The starting design is a 79-residue minibinder with four helices, modelled against TsaE, a bacterial protein involved in tRNA threonylcarbamoyladenosine biosynthesis.

Target sequence: MTITTHSAEKTKRVAADLAKTLRGGEVIALEGELGAGKTTFTQGLCEALGVTDTVTSPTFAIMNVYQGRFRVVHLDVYRLKSTREIAMLGLEDYLGAKDTVTLIEWPGAVDGVEWKPNATVRLASLSATDRTIEIDYGNGGRAVSTDDGDDGGTDALA

Starting binder sequence: GLTEEEKRRLALLEFAKKKLKEVTEENIKEIIKEILKEVKKLGFMNETTKKINVAILVNKFDFEELVEFIKDFIKSLEQ

Structure prediction before any mutation:
């Protein structure tokens, strides 16, 4: 699905709606250029999950870890040079764990690694204030808990 | 006028450059810990993140990889 937002608050609302669909174990890819709203989206998602820590870009870390209703692991693959470095993160303890949601920025930055995300969020700038947010549910719309009923009236299906 | 965040990034950049000059094979793990402690102090990461990153870097990365981490860290701050 694709949504146009006109403010950081609207972008955070889209992220909060995605947070409502999470059951734990999801891997979410974040794509978009610098300034496209990835940090704002991540802040909105974490806030909706009850994270109280300040949420920042993963620029200075191998991975950021927060705790809300789920453990949120946020990593930027662009900082990693090789499949060896990715293997050393010990991600097998996080990916797919029912108590964890994993956010991966730049999932294609290292050749030979396939992340198989449950959802891909693509952010793009249309203008100084406007963004598009596309959510693609790669694993057969595990967002099947999203709306296909009458109540919502919103097209939430990818 | 620099924002407060930009001031903190510049301070962190200067700190990291100084630490890179001090690196030896004997002290590099302590240097990594000091850099990440400073990142947390300046508000760019929380305690849980610091602890996990220290554990990964100190226990799993070799000397050359840790030097490259510091150099890439500095390069990221210069952007």
């Amino acid at each position: 699905m694709t949504i146009t937002t006109h403010s950081a608050e609207k972008t955070k609302r889209v992220a909060a709606d995605l947070a409502k669909t999470l059951r734990g174990g999801e891997v979410i890819a974040l794509e978009g250029e610098l300034g496209a709203g990835k940090t704002t989206f991540t802040q909105g998602l974490c806030e909706a999950l009850g994270v109280t820590d300040t949420v920042t870009s993963p620029t200075f870390a191998i991975m950021n870890v927060y705790q809300g209703r789920f453990r949120v692991v946020h990593l930027d693959v662009y900082r990693l040079k090789s499949t060896r470095e990715i293997a050393m993160l010990g991600l097998e303890d996080y990916l797919g764990a029912k108590d964890t949601v994993t956010l991966i920025e730049w999932p294609g930055a290292v050749d030979g690694v396939e992340w198989k995300p449950n959802a891909t969020v693509r952010l793009a700038s249309l203008s100084a204030t406007d963004r598009t947010i596309e959510i693609d549910y790669g694993n057969g719309g595990r967002a099947v808990s999203t709306d296909d009923g009458d109540d919502g009236g919103t097209d939430a299906l990818a | 006028g620099l924002t407060e965040e930009e001031k903190r990034r510049l301070a962190l950049l200067e700190f990291a450059k100084k630490k890179l000059k001090e690196v030896t094979e004997e002290n590099i793990k302590e240097i990594i810990k000091e850099i990440l402690k400073e990142v947390k102090k300046l508000g760019f990461m929380n305690e849980t993140t610091k602890k996990i990153n220290v554990a990964i870097l100190v226990n799993k990365f070799d000397f050359e990889e840790l030097v490259e981490f510091i150099k890439d860290f500095i390069k990221s701050l210069e952007q």

The binder's third helix lies along target residues Ala61 to Val65, while several of its hydrophobic side chains gather around target Phe60. Binder Glu65 and Asp72 form salt bridges with target Arg84 and Lys81. Every structure and outcome here is a computed view of the interface, not a laboratory finding. Each step makes swaps in the current lead, the best binder so far, and is judged against it.

## Step 1

What happens to predicted affinity when Phe61Lys + Phe73Leu is introduced? It falls sharply.

Binder Phe61, in the loop after helix 3, rests against target Ile62, Glu85 and Met88, and binder Phe73 meets target Phe60. The variant cannot be placed reliably. Charging one hydrophobic contact and shrinking another could each be costly.

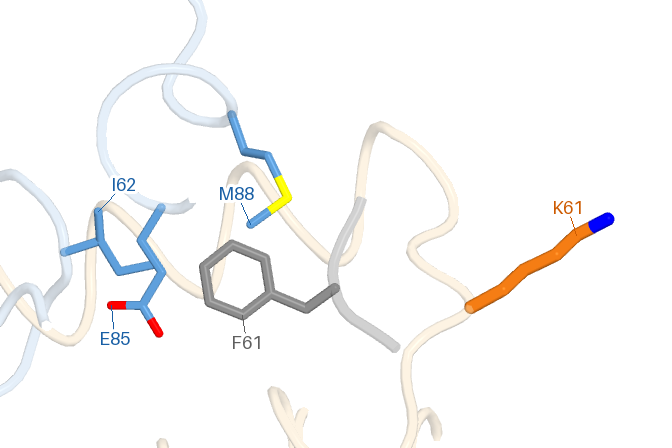
Phe61Lys overlaid on the earlier pose beside target Ile62, Glu85 and Met88, with the old side chain gray, the new one orange and the target blue. Dashes in these pictures mark polar contacts in a single prediction; some don't hold up in repeat predictions, and the text doesn't count them.

## Step 2

True or false: the Glu68Asp + Phe69Arg variant is predicted to bind less tightly than the current lead. False; it is predicted to bind more tightly, and becomes the lead.

In helix 4, Phe69 only grazed target Ile62 and Arg79. Arg69 lies against target Phe60 and Ile62 and hydrogen-bonds to the backbone of Arg79, despite their like charges. Asp68 brushes target Lys81, where Glu68 had no stable contact. Around target Phe60, binder Ile35 and Leu36 take over from Leu12, Val39 and Phe44. Arginine's long stem and polar tip plausibly suit this site, though neither swap is tested alone.

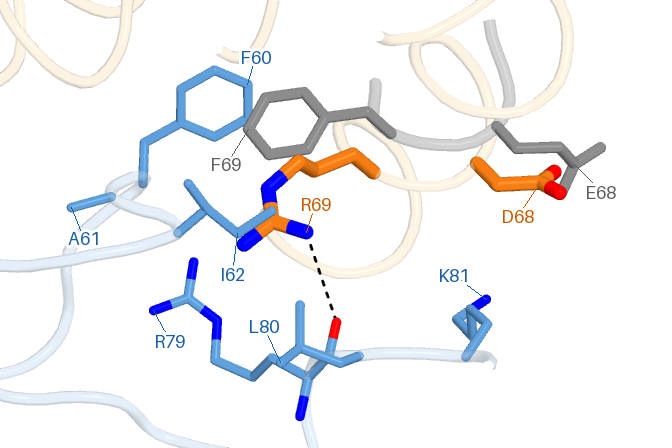
Phe69Arg + Glu68Asp with target Phe60, Ile62, Arg79 and Lys81.

## Step 3

Is predicted binding lower or higher after Val39Phe + Ile56Leu? Much lower.

Val39 in helix 2 skims target Phe60, and Ile56 in helix 3 meets target Ile62 and Leu89. No dependable pose emerges. Both swaps stay hydrophobic, so added bulk or altered branching may be the trouble.

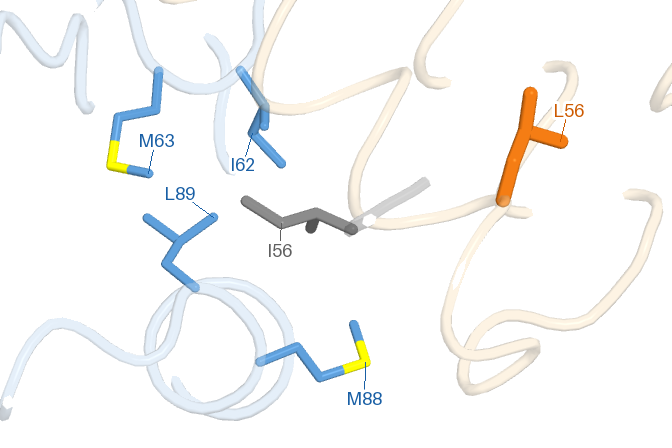
Ile56Leu overlaid on the earlier pose, near target Ile62, Met88 and Leu89.

## Step 4

How does computed affinity respond to Phe44Asn + Arg69Phe? It drops steeply.

Loop residue Phe44 lightly touched target Thr56 and Thr59, whereas Asn44 makes a backbone hydrogen bond to Thr56. The restored Phe69 meets target Ile62 and Leu80 but gives up arginine's contact with Phe60 and its bond to the Arg79 backbone. A ring cannot replace that bond, which may explain the decline.

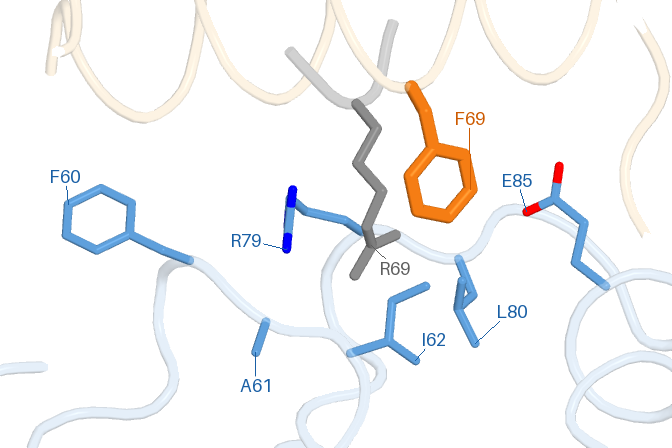
Arg69Phe among target Phe60, Ile62, Arg79 and Leu80.

## Step 5

True or false: Leu57Phe + Phe61Val is expected to bind less tightly than the current lead. True, by a wide margin.

Leu57 in helix 3 and Phe61 both cover target Ile62. The variant's position is uncertain, but a ring at 57 may crowd that spot, while valine at 61 may be too short to reach target Met88.

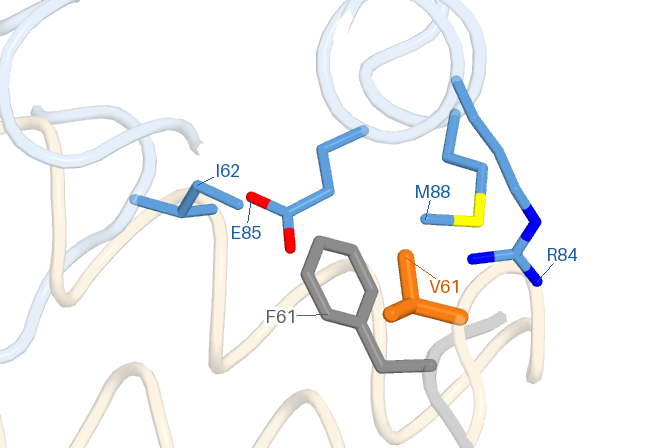
Phe61Val overlaid on the earlier pose, facing target Ile62, Glu85 and Met88.

## Step 6

Does Arg9Pro + Asn46Asp leave modelled binding lower or higher? Far lower.

Arg9 in helix 1 leans on target Pro58. Loop residue Asn46 hydrogen-bonds to target Asp53 and the backbone of Val65. No trustworthy complex results. Aspartate lacks asparagine's donor group and could repel Asp53, while proline could disrupt the helix.

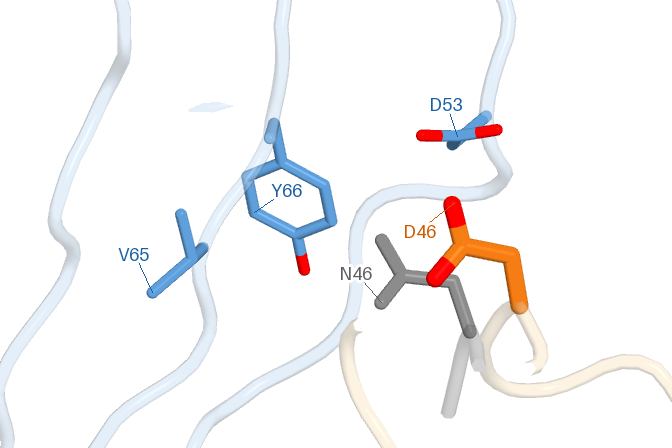
Asn46Asp with target Asp53, Val65 and Tyr66.

## Step 7

What does Ile35Val + Leu77Lys do to predicted affinity? It reduces it greatly.

Ile35 in helix 2 presses against target Phe60, and Leu77 in helix 4 against target Pro58. The variant finds no convincing placement. Shortening the first side chain and charging the second may loosen the hydrophobic cover over this target loop.

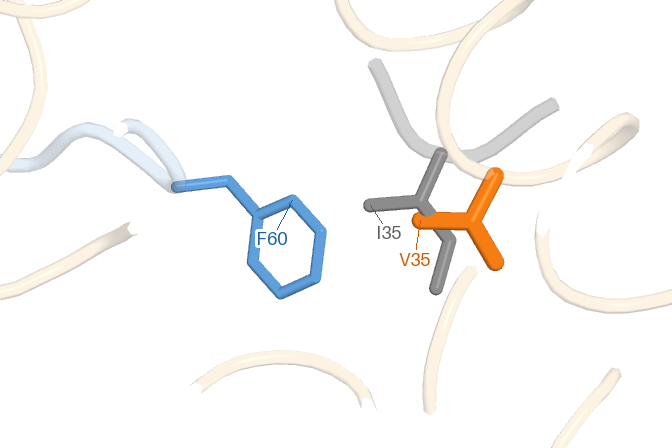
Ile35Val overlaid on the earlier pose, next to target Phe60.

## Step 8

True or false: Asn46Tyr + Phe61Val binds less tightly than the current lead in the prediction. True, much less tightly.

Binding geometry is left unresolved. Tyrosine is probably too long to reproduce Asn46's bonds to target Asp53 and Val65, but Phe61Val also featured in step 5's decline, so the tyrosine's share is unknown.

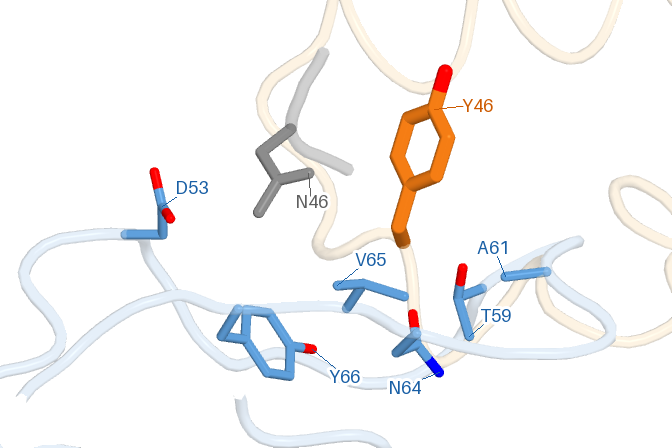
Asn46Tyr overlaid on the earlier pose, near target Asp53, Asn64 and Val65.

## Step 9

Is expected binding lower or higher with Glu65Asp + Ser76Tyr? Lower.

Both sit in helix 4. The shorter Asp65 loses Glu65's salt bridge to target Arg84 yet stays near the negative target Glu85. Ser76 grazed target Pro58, whereas Tyr76 settles against Ser57 and Thr59. The new contacts apparently fail to repay the lost charge pair.

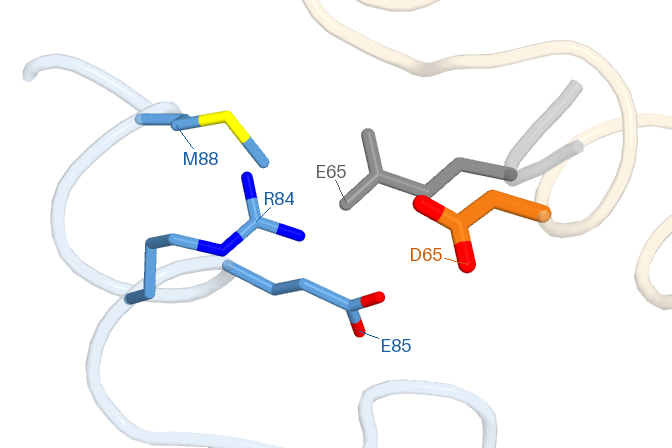
Glu65Asp with target Arg84, Glu85 and Met88.

## Step 10

What happens to modelled affinity with Ile52Gln + Phe61Met? It falls a long way.

Ile52 in helix 3 rests on target Val65, a nonpolar contact that glutamine probably suits poorly. Methionine keeps position 61 hydrophobic but offers target Ile62 and Met88 no flat ring. Without a credible pose, either explanation remains possible.

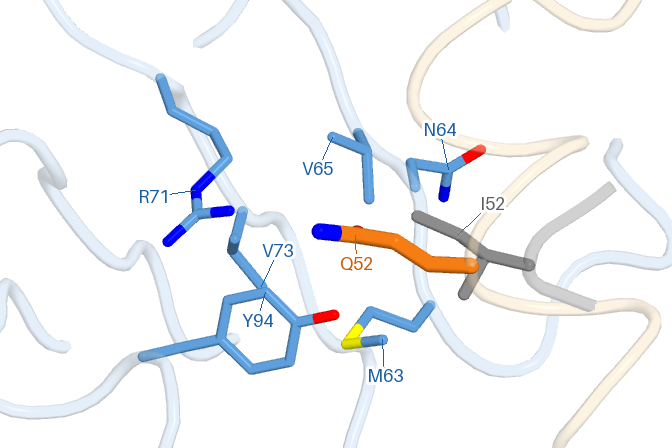
Ile52Gln overlaid on the earlier pose, near target Met63, Val65 and Tyr94.

## Step 11

True or false: Gly43Leu + Phe44Ser is computed to bind less tightly than the current lead. False; it is computed to bind more tightly, and both swaps carry forward.

At the end of helix 2, Gly43 brushed target Thr54, and Leu43 brushes Thr59 instead. Ser44 sits against target Thr54, replacing Phe44's glancing contacts with Thr56 and Thr59. Binder Arg69 gains a hydrogen bond to the target Ala61 backbone, while binder Met45 leaves Ala61 and Ile56 leaves target Ile62. Leucine may steady the helix and serine may suit the threonine-rich target loop, but their effects cannot be separated.

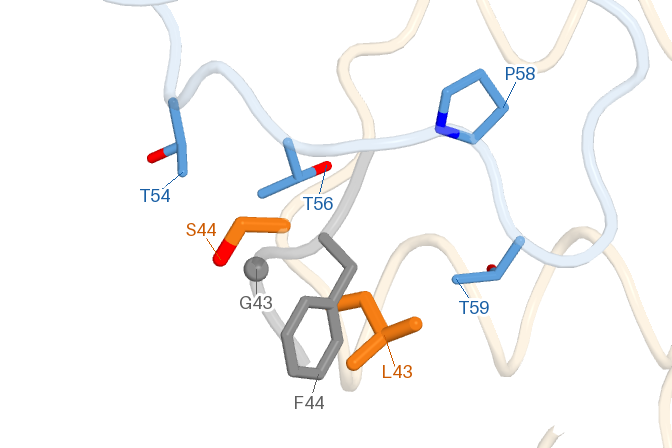
Phe44Ser + Gly43Leu beside target Thr54, Thr56 and Thr59.

## Step 12

Is predicted binding lower or higher following Leu43Pro + Phe61Met? Substantially lower.

The variant has no reliable placement. Leu43's contact with target Thr59 is marginal, so any harm from proline more likely comes from distorting helix 2. Methionine again removes the ring facing target Ile62 and Met88.

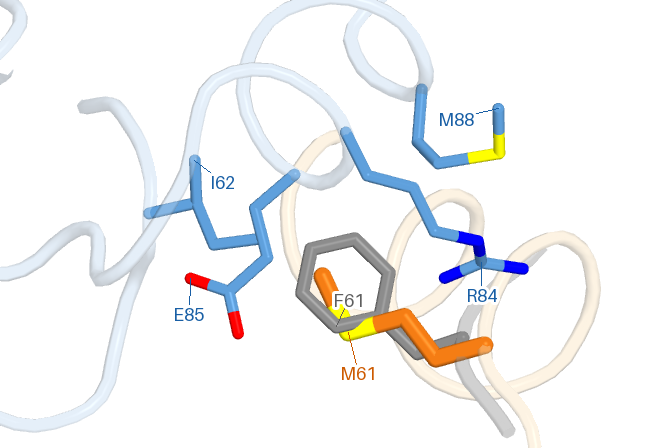
Phe61Met overlaid on the earlier pose, with target Ile62, Glu85 and Met88.

## Step 13

How does expected affinity change with Ile32Leu + Ser76Lys? It declines sharply.

Ile32 in helix 2 meets target Phe60, and Ser76 now grazes target Arg79. The modelled arrangement becomes doubtful. Lysine would bring positive charge near Arg79, and leucine's different branching could disturb the fit around Phe60.

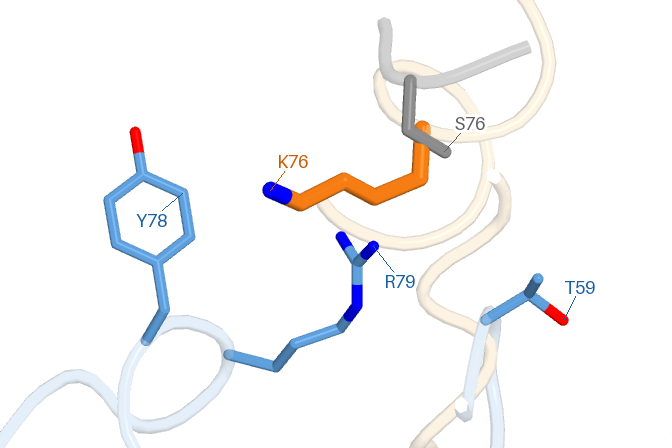
Ser76Lys overlaid on the earlier pose, near target Thr59, Tyr78 and Arg79.

## Step 14

True or false: Leu43Arg + Ile52Phe should bind less tightly than the current lead, according to the prediction. True, and the gap is large.

Ile52 nestles against target Met63 and Val65, where a ring may not fit. Leu43's faint contact with target Thr59 says little about arginine there, and no firm pose is available to decide between the swaps.

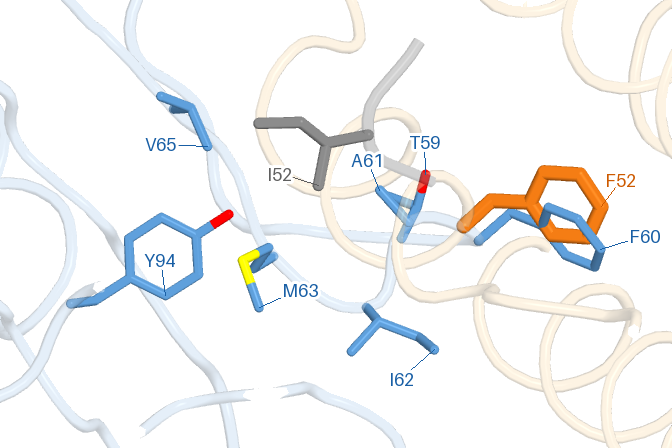
Ile52Phe overlaid on the earlier pose, near target Met63, Val65 and Tyr94.

## Step 15

Does computed binding end up lower or higher after Leu43Tyr + Phe73Lys? Far lower.

Phe73 in helix 4 lies against target Thr59 and Phe60, so lysine would put a charge into a largely hydrophobic cluster. Tyrosine at 43 also adds bulk near Thr59. The variant cannot be positioned with confidence, leaving both reasons tentative.

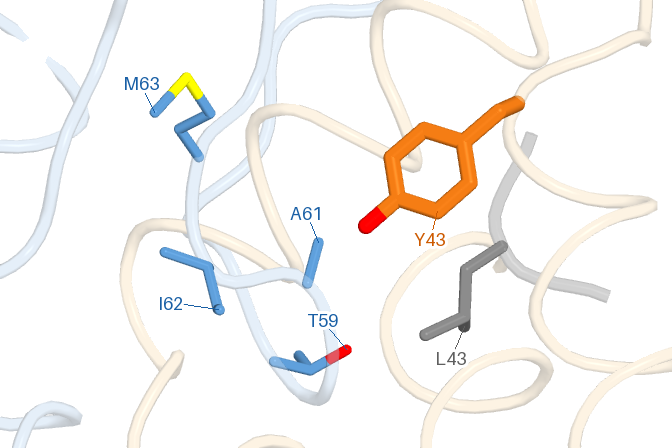
Leu43Tyr overlaid on the earlier pose, near target Thr59, Ala61 and Met63.

## Step 16

What becomes of predicted affinity with Thr49Leu + Phe61Leu? It drops heavily.

Thr49 in helix 3 touches target Asn64 and hydrogen-bonds to the Val65 backbone. Leucine has no hydroxyl for such a bond, and at 61 it offers less surface than phenylalanine. No settled pose shows which matters more.

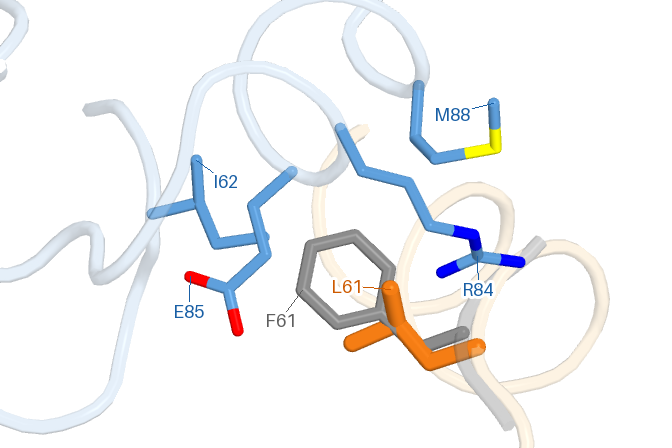
Phe61Leu overlaid on the earlier pose, facing target Ile62, Glu85 and Met88.

## Step 17

True or false: Lys60Ser + Arg69Phe is modelled as binding less tightly than the current lead. True, considerably so.

Binder Lys60, in helix 3, lies along target Met88 and shares a backbone hydrogen bond with Arg84. Arg69 bonds to the backbone of target Phe60, Ala61 and Arg79. The variant's placement is unreliable, plausibly because serine lacks lysine's reach and phenylalanine lacks arginine's donors.

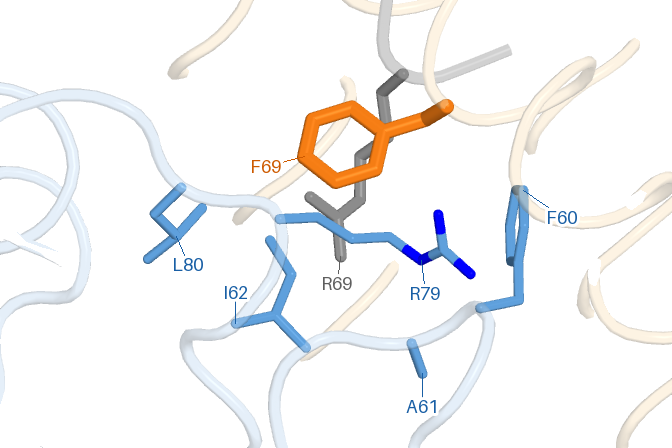
Arg69Phe overlaid on the earlier pose, among target Phe60, Ala61, Ile62 and Arg79.

## What the predictions favor

The best design overall comes from step 11 and carries Gly43Leu + Phe44Ser + Glu68Asp + Phe69Arg. Its interface is confidently modelled, and its predicted binding is far better than the starting design's.

Final binder sequence: GLTEEEKRRLALLEFAKKKLKEVTEENIKEIIKEILKEVKKLLSMNETTKKINVAILVNKFDFEELVDRIKDFIKSLEQ

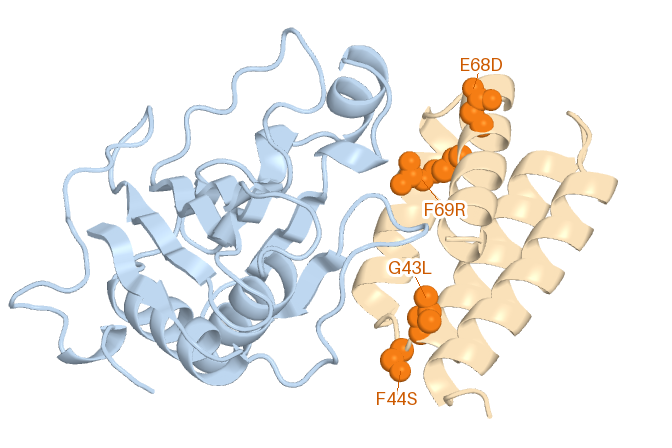
The final complex, with the target pale blue, the binder pale orange and side chains that differ from the start as orange spheres.

Because swaps always come in pairs, preferences at single positions are inferences. The predictions favor hydrophobic cover for target Phe60, supplied by binder Ile32, Ile35, Leu36, Ile70 and Phe73. They also favor aliphatic side chains at binder 52, 56 and 57 against target Met63, Val65, Leu89 and Ile62. Phenylalanine appears to suit binder 61, since every variant replacing it fares much worse.

Polar side chains appear to work where they reach the target's backbone: binder Asn46 and Thr49 at Val65, Asn53 at Ile62 and Met63, and Arg69 at Phe60, Ala61 and Arg79. At the edges, the favored design pairs binder Glu65 with target Arg84 and binder Asp72 with target Lys81, and places a small serine at 44 beside Leu43.

The predictions argue against charging or reshaping the hydrophobic contacts, removing those hydrogen-bond donors, shortening Glu65, or putting proline into the helices.